# Antibody contacts around a loop tryptophan of a DUF6922 protein

A loop tryptophan marks this site on the DUF6922 domain-containing protein from Cytophagales, where aromatic and charged side chains lie close together.

Target: MMLKLRRPLFWDIKESDIEKVIAESPEWVIPRVFDYGTLADIREVINLYGEEKTKEMLSRNKMKPLVRSMAYLFLQFDPEKRYAS

Starting antibody Fv: VH: DVQLQESGPSLVKPSQTLSLTCSVTGDSITNGRWSWIRKFPGNRLEYMGYVDEDGDTLYNPSLKSRISITRDTSKNQYYLDLNSVTTEDTATYYCANLADGYWGQGTLVTVSA VL: DIVLTQSPATLSVTPGNSVSLSCRASQSIQGSLHWYQQKSHESPRLLIKAVKVRDSGIPSRFSGSGSGTDFTLSINSVETEDFGMYFCQQSRDPLLTFGGGTKLEIK

A model of the two together, with the target as the first chain:
Amino acid sequence: MMLKLRRPLFWDIKESDIEKVIAESPEWVIPRVFDYGTLADIREVINLYGEEKTKEMLSRNKMKPLVRSMAYLFLQFDPEKRYAS
Amino acid sequence: DVQLQESGPSLVKPSQTLSLTCSVTGDSITNGRWSWIRKFPGNRLEYMGYVDEDGDTLYNPSLKSRISITRDTSKNQYYLDLNSVTTEDTATYYCANLADGYWGQGTLVTVSA
Amino acid sequence: DIVLTQSPATLSVTPGNSVSLSCRASQSIQGSLHWYQQKSHESPRLLIKAVKVRDSGIPSRFSGSGSGTDFTLSINSVETEDFGMYFCQQSRDPLLTFGGGTKLEIK
């Protein structure tokens, strides 16, 4: 079985449950990938869920500094106005 | 069936190094994260750290100068070394794979002169 | 560190009654909350993962709920084998932490 996202991102979930979590819990998966994923992982999670869903899920909680940087870089999403000139 | 078994001394003197072995059967320690957790008198659990599938480690910052977690993939074992122990290190030590829900039975280590 | 605060510290219950155990996180852990049972002289046993997903073989009288910072383990109609310690554990960050535990004891 080929996982849609890399196994090391799910250190707290057994492998057999990962597909279910990806399908059912984007609000958990998306911030995880932005926080701990490689640049390729972030691109893959955006491809998987789409830009609008990704922005929606990221906006539900205050973002850590790295996550804010990645949201701006990949999505031009800057809800806290940290990167406006 | 996956089984984890701790082994090592039950009594260690202060200032010595506490060394424990976790023997794993039924799964390879090259899959996922393999952890050490300890339970103090009074039932407080402390996560000590892990070694992962690539051999990389993460340690609890409260222990970082004293802890080492290593592995031997040919024996399917991983190890805990905790240096310079004091009586405050008296605890039951568990090896575990938390994602998959596997725990060893635990081994009580007493640090006493 | 993400601190998990469990309450009450001790809960006395007569078998057949239902109880709720609380776990509160010092910051949002976005559903990365798990529940363990530990009986005397045994290893911790995973009950519920990801807030509400029972592990294989866990009776349906155990259920979990909550989100963000506030989580609850419920045991409907407590049975005599349920007495022991209950811990919550977060995995939001790779440095895992546990709550202080709730002791469930017979009234």

All structures and binding changes here are computed predictions, unconfirmed by measurement. Numbering runs sequentially along each chain. Antibody residues are marked HC (heavy chain) or LC (light chain), and unmarked residues belong to the target. Each variant is made from and compared with the working design, the best so far.

## CDR-L3 and the surrounding loops

With LC Gly31 to Asp and LC Asp93 to Trp, predicted affinity decreases. LC Gly31 only grazes Trp28, while LC Asp93 hydrogen-bonds to Tyr36 and forms a salt bridge with Lys64. Tryptophan cannot replace that charge, though without a reliable model of the complex neither mutation can be singled out.

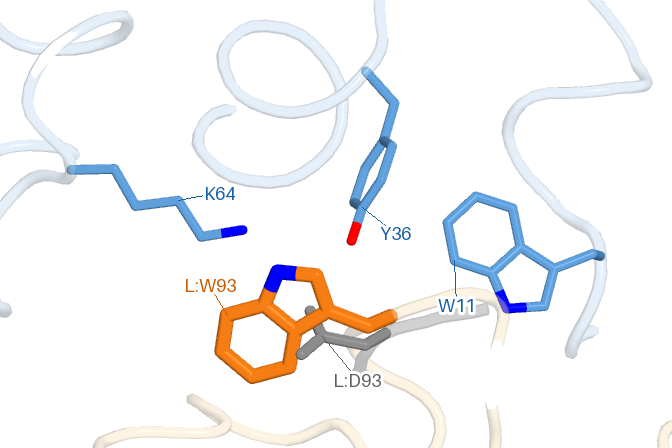
LC Asp93 to Trp, with the old side chain gray, the new one orange, and target Trp11, Tyr36 and Lys64 blue. Dashes in these pictures mark polar contacts in a single prediction; the discussion ignores those that don't recur across predictions.

According to the structural model, LC Ser91 to His with LC Arg92 to Tyr decreases binding. LC Ser91 hydrogen-bonds to Asp12 and, through its backbone, to Trp11 and Arg32, while LC Arg92 pairs with Asp35. Two rings may crowd this polar network, but their placement is uncertain.

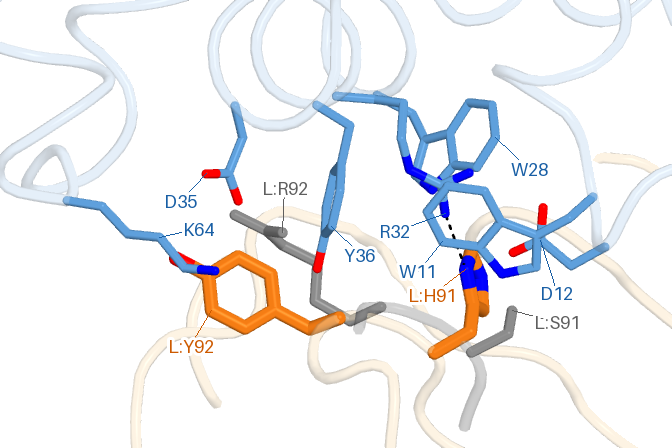
LC Ser91 to His and LC Arg92 to Tyr, with target Trp11, Asp12, Arg32 and Asp35.

For the variant combining LC Ser32 to Val and LC Asp55 to Gly, computed binding strength shrinks. Valine lacks the hydroxyl of LC Ser32, which hydrogen-bonds to Trp28 and Arg32, and glycine cannot keep the salt bridge from LC Asp55 to Lys14. No dependable structure shows which matters more.

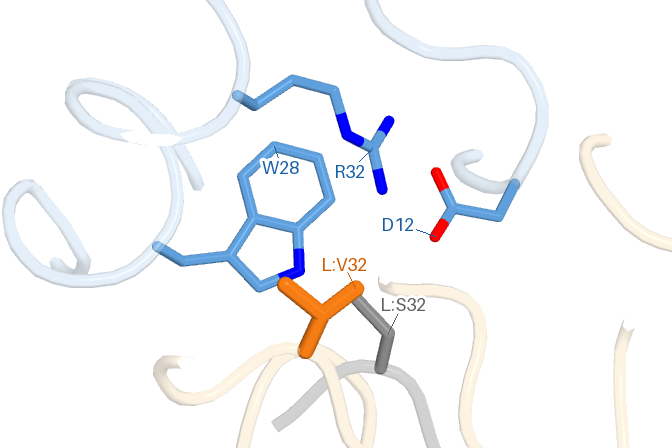
LC Ser32 to Val, with target Asp12, Trp28 and Arg32.

The modelled interaction made with HC Asp100 to Leu and LC Arg92 to His loses strength against the working design. HC Asp100 lies against Lys14 and LC Arg92 bridges to Asp35, so both mutations plausibly reduce charge complementarity. The new contacts are unresolved.

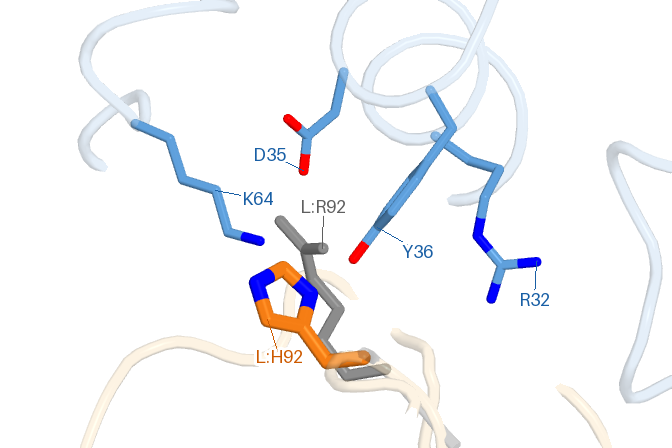
LC Arg92 to His, with target Arg32, Asp35, Tyr36 and Lys64.

As long as LC Ser91 to Pro and LC Asp93 to Tyr are included, the binder is expected to underperform the working design. Proline removes the hydroxyl beside Asp12 and constrains a hydrogen-bonded backbone, while tyrosine removes the charge facing Lys64. Either could be responsible, and the binding mode is unclear.

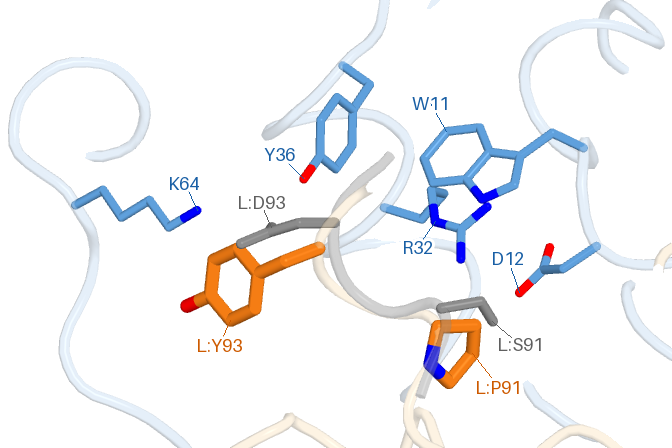
LC Ser91 to Pro and LC Asp93 to Tyr, with target Asp12, Arg32, Tyr36 and Lys64.

## The Trp11 loop and nearby helices

With HC Arg33 to Lys and HC Ala99 to Pro, affinity is predicted to fall. HC Arg33 rests on Trp11, and HC Ala99 on Asp12 and Ile13. Lysine keeps the charge but lacks the flat guanidinium group that suits an indole ring, and proline may distort CDR-H3. Both ideas are inferences, as the variant cannot be placed reliably.

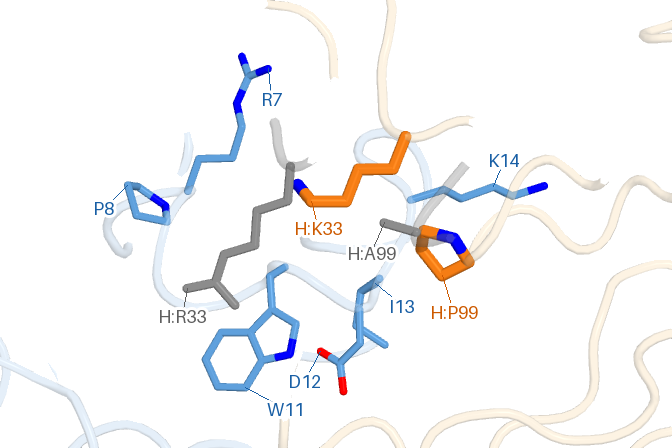
HC Arg33 to Lys and HC Ala99 to Pro, with target Trp11, Asp12, Ile13 and Lys14.

In the model, LC Ser28 to Asp with LC Ser91 to Tyr decreases binding sharply. LC Ser28 only brushes Asn61, whereas LC Ser91 is closely engaged with Trp11, Asp12 and Arg32. Bulk at the latter position seems the likelier cause, although no trustworthy structure confirms it.

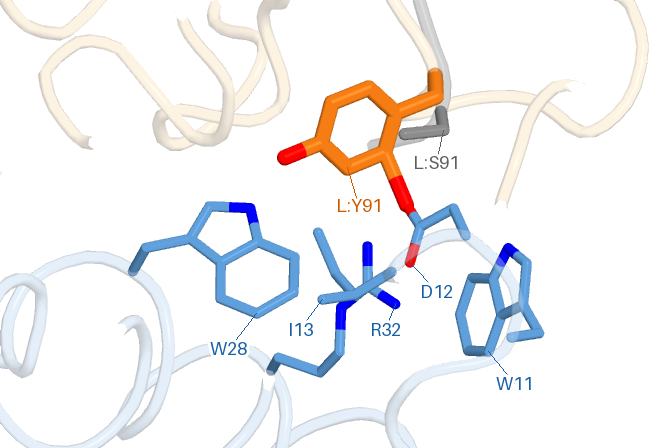
LC Ser91 to Tyr, with target Trp11, Asp12, Trp28 and Arg32.

For the LC Ser32 to Met variant, predicted binding strength persists at about the same level. Hydrogen bonds to Trp28 and Arg32 give way to packing against Trp28, Pro31 and Arg32, apparently an even trade for the flexible, nonpolar methionine. The working design keeps serine.

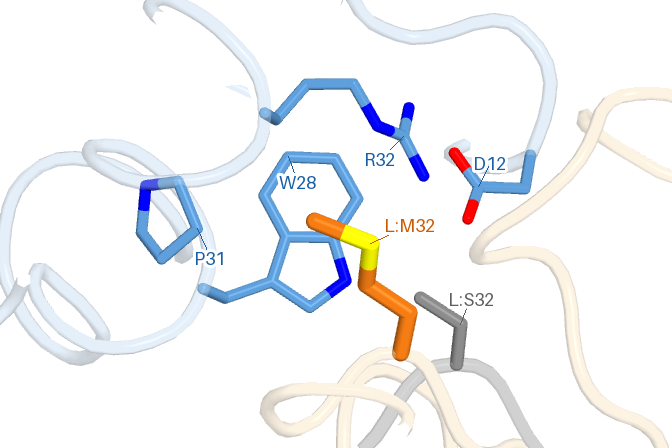
LC Ser32 to Met, with target Trp28, Pro31 and Arg32.

The computed interaction of the LC Pro94 to Ile variant roughly keeps the strength of the working design. Proline leans on Tyr36, but isoleucine finds no lasting contact. LC Gln30 leaves Pro31 and LC Asp93 loses its bond to Tyr36, perhaps offset by LC Val53 meeting Val21. The mutation is not kept.

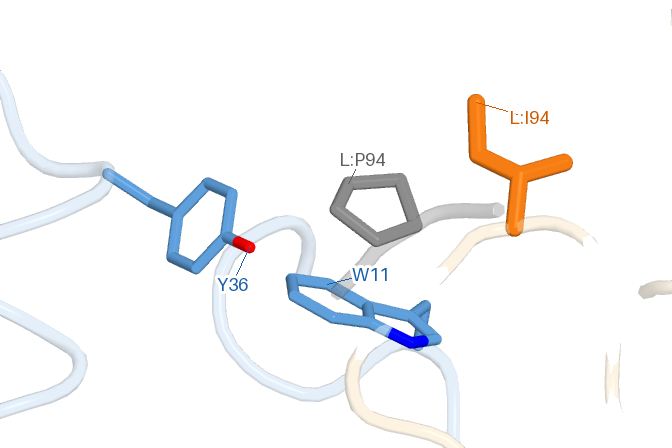
LC Pro94 to Ile, with target Trp11 and Tyr36.

With HC Arg33 to Pro included, the binder is predicted to trail the working design. Proline is probably too short to cover Trp11 as arginine does, and it may bend CDR-H1. The model settles on no clear arrangement.

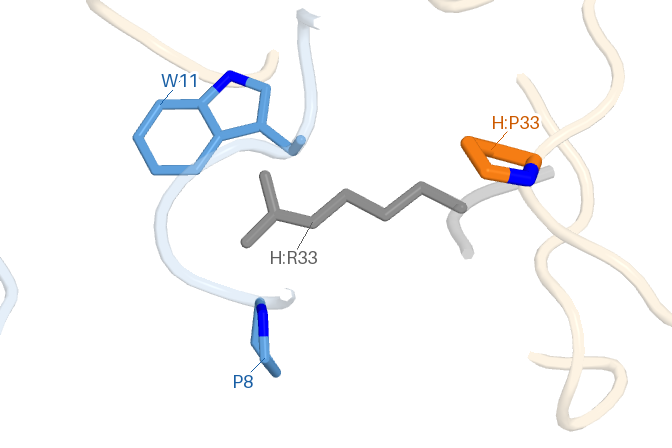
HC Arg33 to Pro, with target Pro8 and Trp11.

On changing HC Arg33 to Leu, expected affinity also decreases, again without a well-defined complex. Hydrophobicity alone seems insufficient beside Trp11, which may prefer arginine's reach and capacity for cation–π stacking.

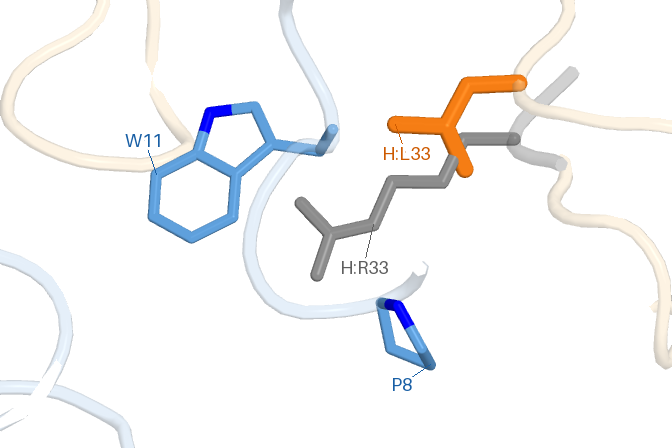
HC Arg33 to Leu, with target Pro8 and Trp11.

## The light chain at Asn61 and Tyr36

According to the structural model, LC Gln30 to Asn with LC Leu96 to Val increases binding. The shorter amide stays against Pro31 and adds a hydrogen bond to Asn61, which LC Ser28 now contacts more fully, although LC Arg92 loses its salt bridge to Asp35. Neither residue at LC position 96 touches the target consistently, so any contribution there is probably indirect. Both mutations enter the working design.

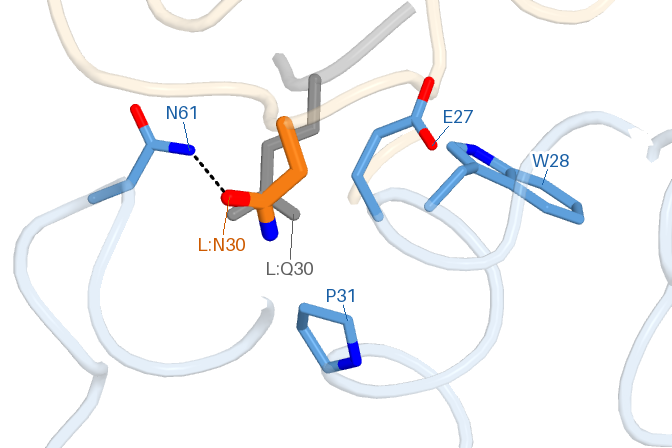
LC Gln30 to Asn, with target Glu27, Trp28, Pro31 and Asn61.

For the LC Pro94 to Tyr variant, modelled binding strength grows. Proline by now touches both Trp11 and Tyr36, and tyrosine keeps the same partners. Its broader ring may cover these aromatic side chains better. The mutation is carried forward.

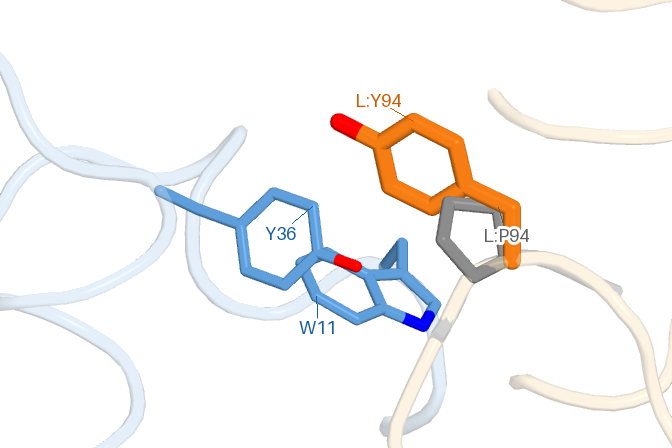
LC Pro94 to Tyr, with target Trp11 and Tyr36.

The predicted interaction with HC Arg33 to Ile and LC Asp93 to Tyr loses a great deal of strength against the working design. Isoleucine scarcely reaches Trp11, and tyrosine lies against Lys64 without aspartate's salt bridge or its hydrogen bond to Tyr36. LC His34 also leaves Asp12, and LC Ser91 loses its backbone bond to Trp11. New bonds from LC Arg92 to Asp35 and Tyr36, and one less negative charge near Asp35, evidently do not compensate.

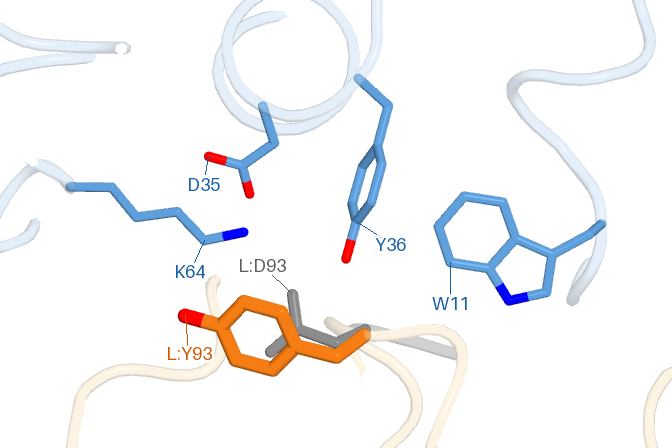
LC Asp93 to Tyr, with target Trp11, Asp35, Tyr36 and Lys64.

## The surface from Lys14 to Trp28

As long as HC Asp100 to Ser is included, the binder is expected to underperform the working design. Both side chains sit against Lys14, so contacts alone do not explain the drop. Losing a negative charge near the lysine may weaken attraction.

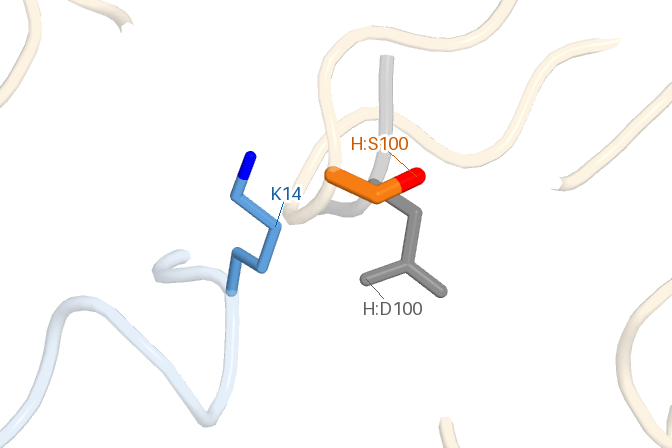
HC Asp100 to Ser, with target Lys14.

With LC Gly31 to Leu and LC Ser32 to Val, predicted affinity falls steeply. The glycine skims Trp28, while the serine nestles against it and hydrogen-bonds to both it and Arg32. Adjacent branched side chains may crowd the ring as well as removing the hydroxyl, but their positions cannot be established.

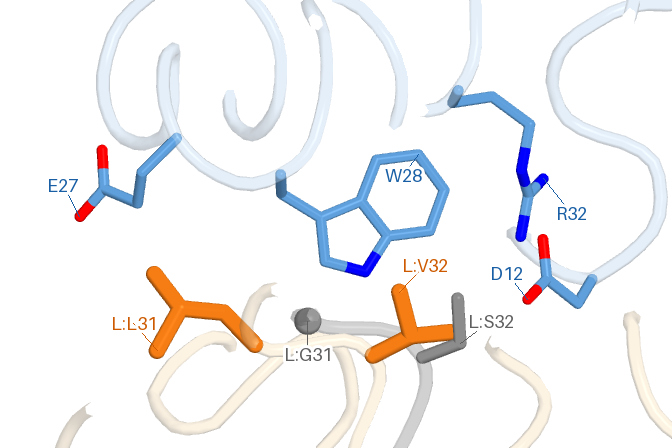
LC Gly31 to Leu and LC Ser32 to Val, with target Glu27, Trp28 and Arg32.

In the model, LC Val53 to Thr with LC Asp55 to Gln greatly decreases binding. Threonine keeps valine's contact with Lys20 but is more polar, and glutamine gives up the Lys14 salt bridge and only grazes Asp17. Packing of LC His34 on Asp12 and LC Lys49 on Asp17 also disappears, although LC Lys49 gains a bond to the Asp12 backbone. The cost may reflect this wider loosening.

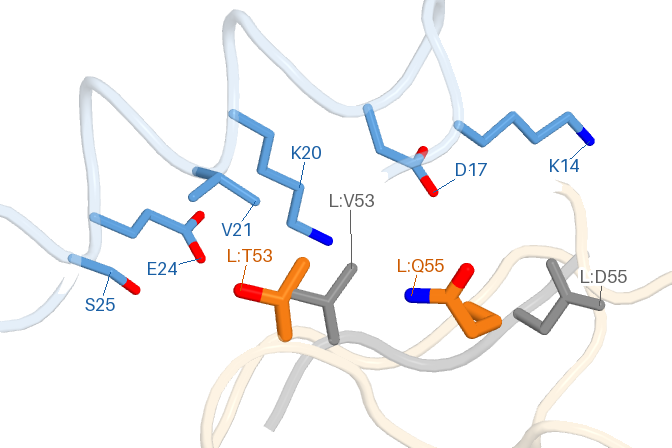
LC Val53 to Thr and LC Asp55 to Gln, with target Lys14, Asp17, Lys20 and Val21.

For the variant combining LC Gly31 to Ala and LC Leu33 to Ile, computed binding strength grows. Alanine lightly touches Glu27 and Asn61 as well as Trp28, while LC position 33 has no stable target contact before or after. Elsewhere, hydrogen bonds form from LC Asn30 to Asp35 and from LC His34 to Asp12, and LC Ala50 meets Val21. This suggests a subtle repositioning that outweighs losing the bond from LC Ser32 to Trp28 and the bridge from LC Asp55 to Lys14. Both mutations are kept.

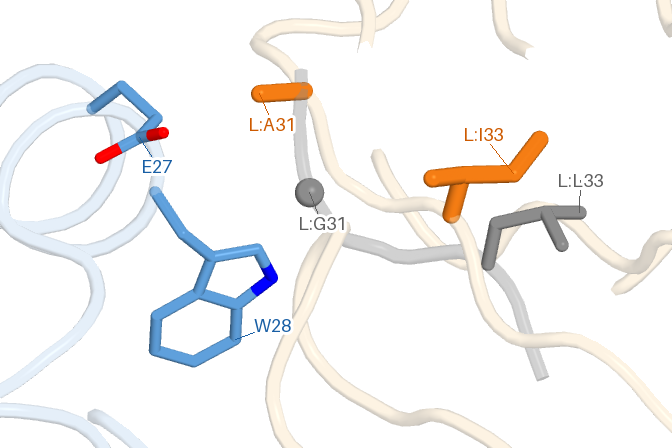
LC Gly31 to Ala and LC Leu33 to Ile, with target Glu27 and Trp28.

## The whole interface

The best design carries LC Gln30 to Asn, LC Gly31 to Ala, LC Leu33 to Ile, LC Pro94 to Tyr and LC Leu96 to Val. It is predicted to bind far better than the starting Fv, with a confidently modelled interface.

Final design: VH: DVQLQESGPSLVKPSQTLSLTCSVTGDSITNGRWSWIRKFPGNRLEYMGYVDEDGDTLYNPSLKSRISITRDTSKNQYYLDLNSVTTEDTATYYCANLADGYWGQGTLVTVSA VL: DIVLTQSPATLSVTPGNSVSLSCRASQSINASIHWYQQKSHESPRLLIKAVKVRDSGIPSRFSGSGSGTDFTLSINSVETEDFGMYFCQQSRDYLVTFGGGTKLEIK

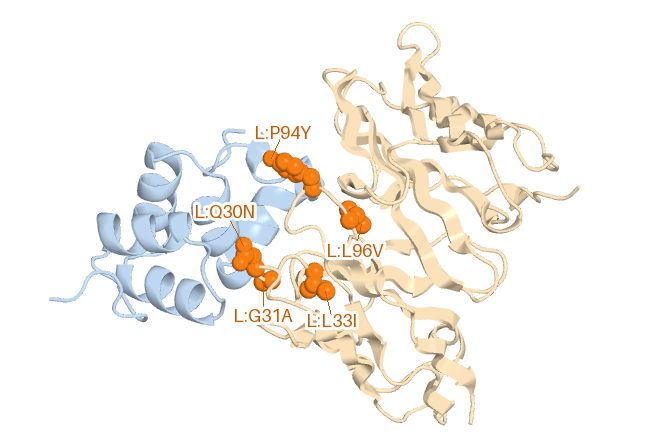
The final complex, with the target pale blue, the binder pale orange and side chains that differ from the start as orange spheres.

The predictions favor flanking Trp11 with HC Arg33 and an aromatic LC Tyr94, which also reaches Tyr36. They favor small residues beside Asp12, namely LC Ser91 and HC Ala99, and acidic ones at LC Asp93 for Lys64 and at HC Asp100, though the latter's contact with Lys14 does not stand out in the final model. In CDR-L1 they favor a short amide, LC Asn30, against Pro31 and a small LC Ala31 beside Trp28, each tested only alongside another mutation. LC Lys49 and LC Lys52 supply positive charges for Asp17 and Glu27, while LC Ala50 and LC Val53 give Val21 nonpolar partners.

The predictions argue against proline or leucine at HC position 33 and serine at HC position 100. On the weaker evidence of paired mutations, they also discourage rings at LC positions 91 to 93, branched side chains at LC positions 31 and 32, and replacing LC Asp55.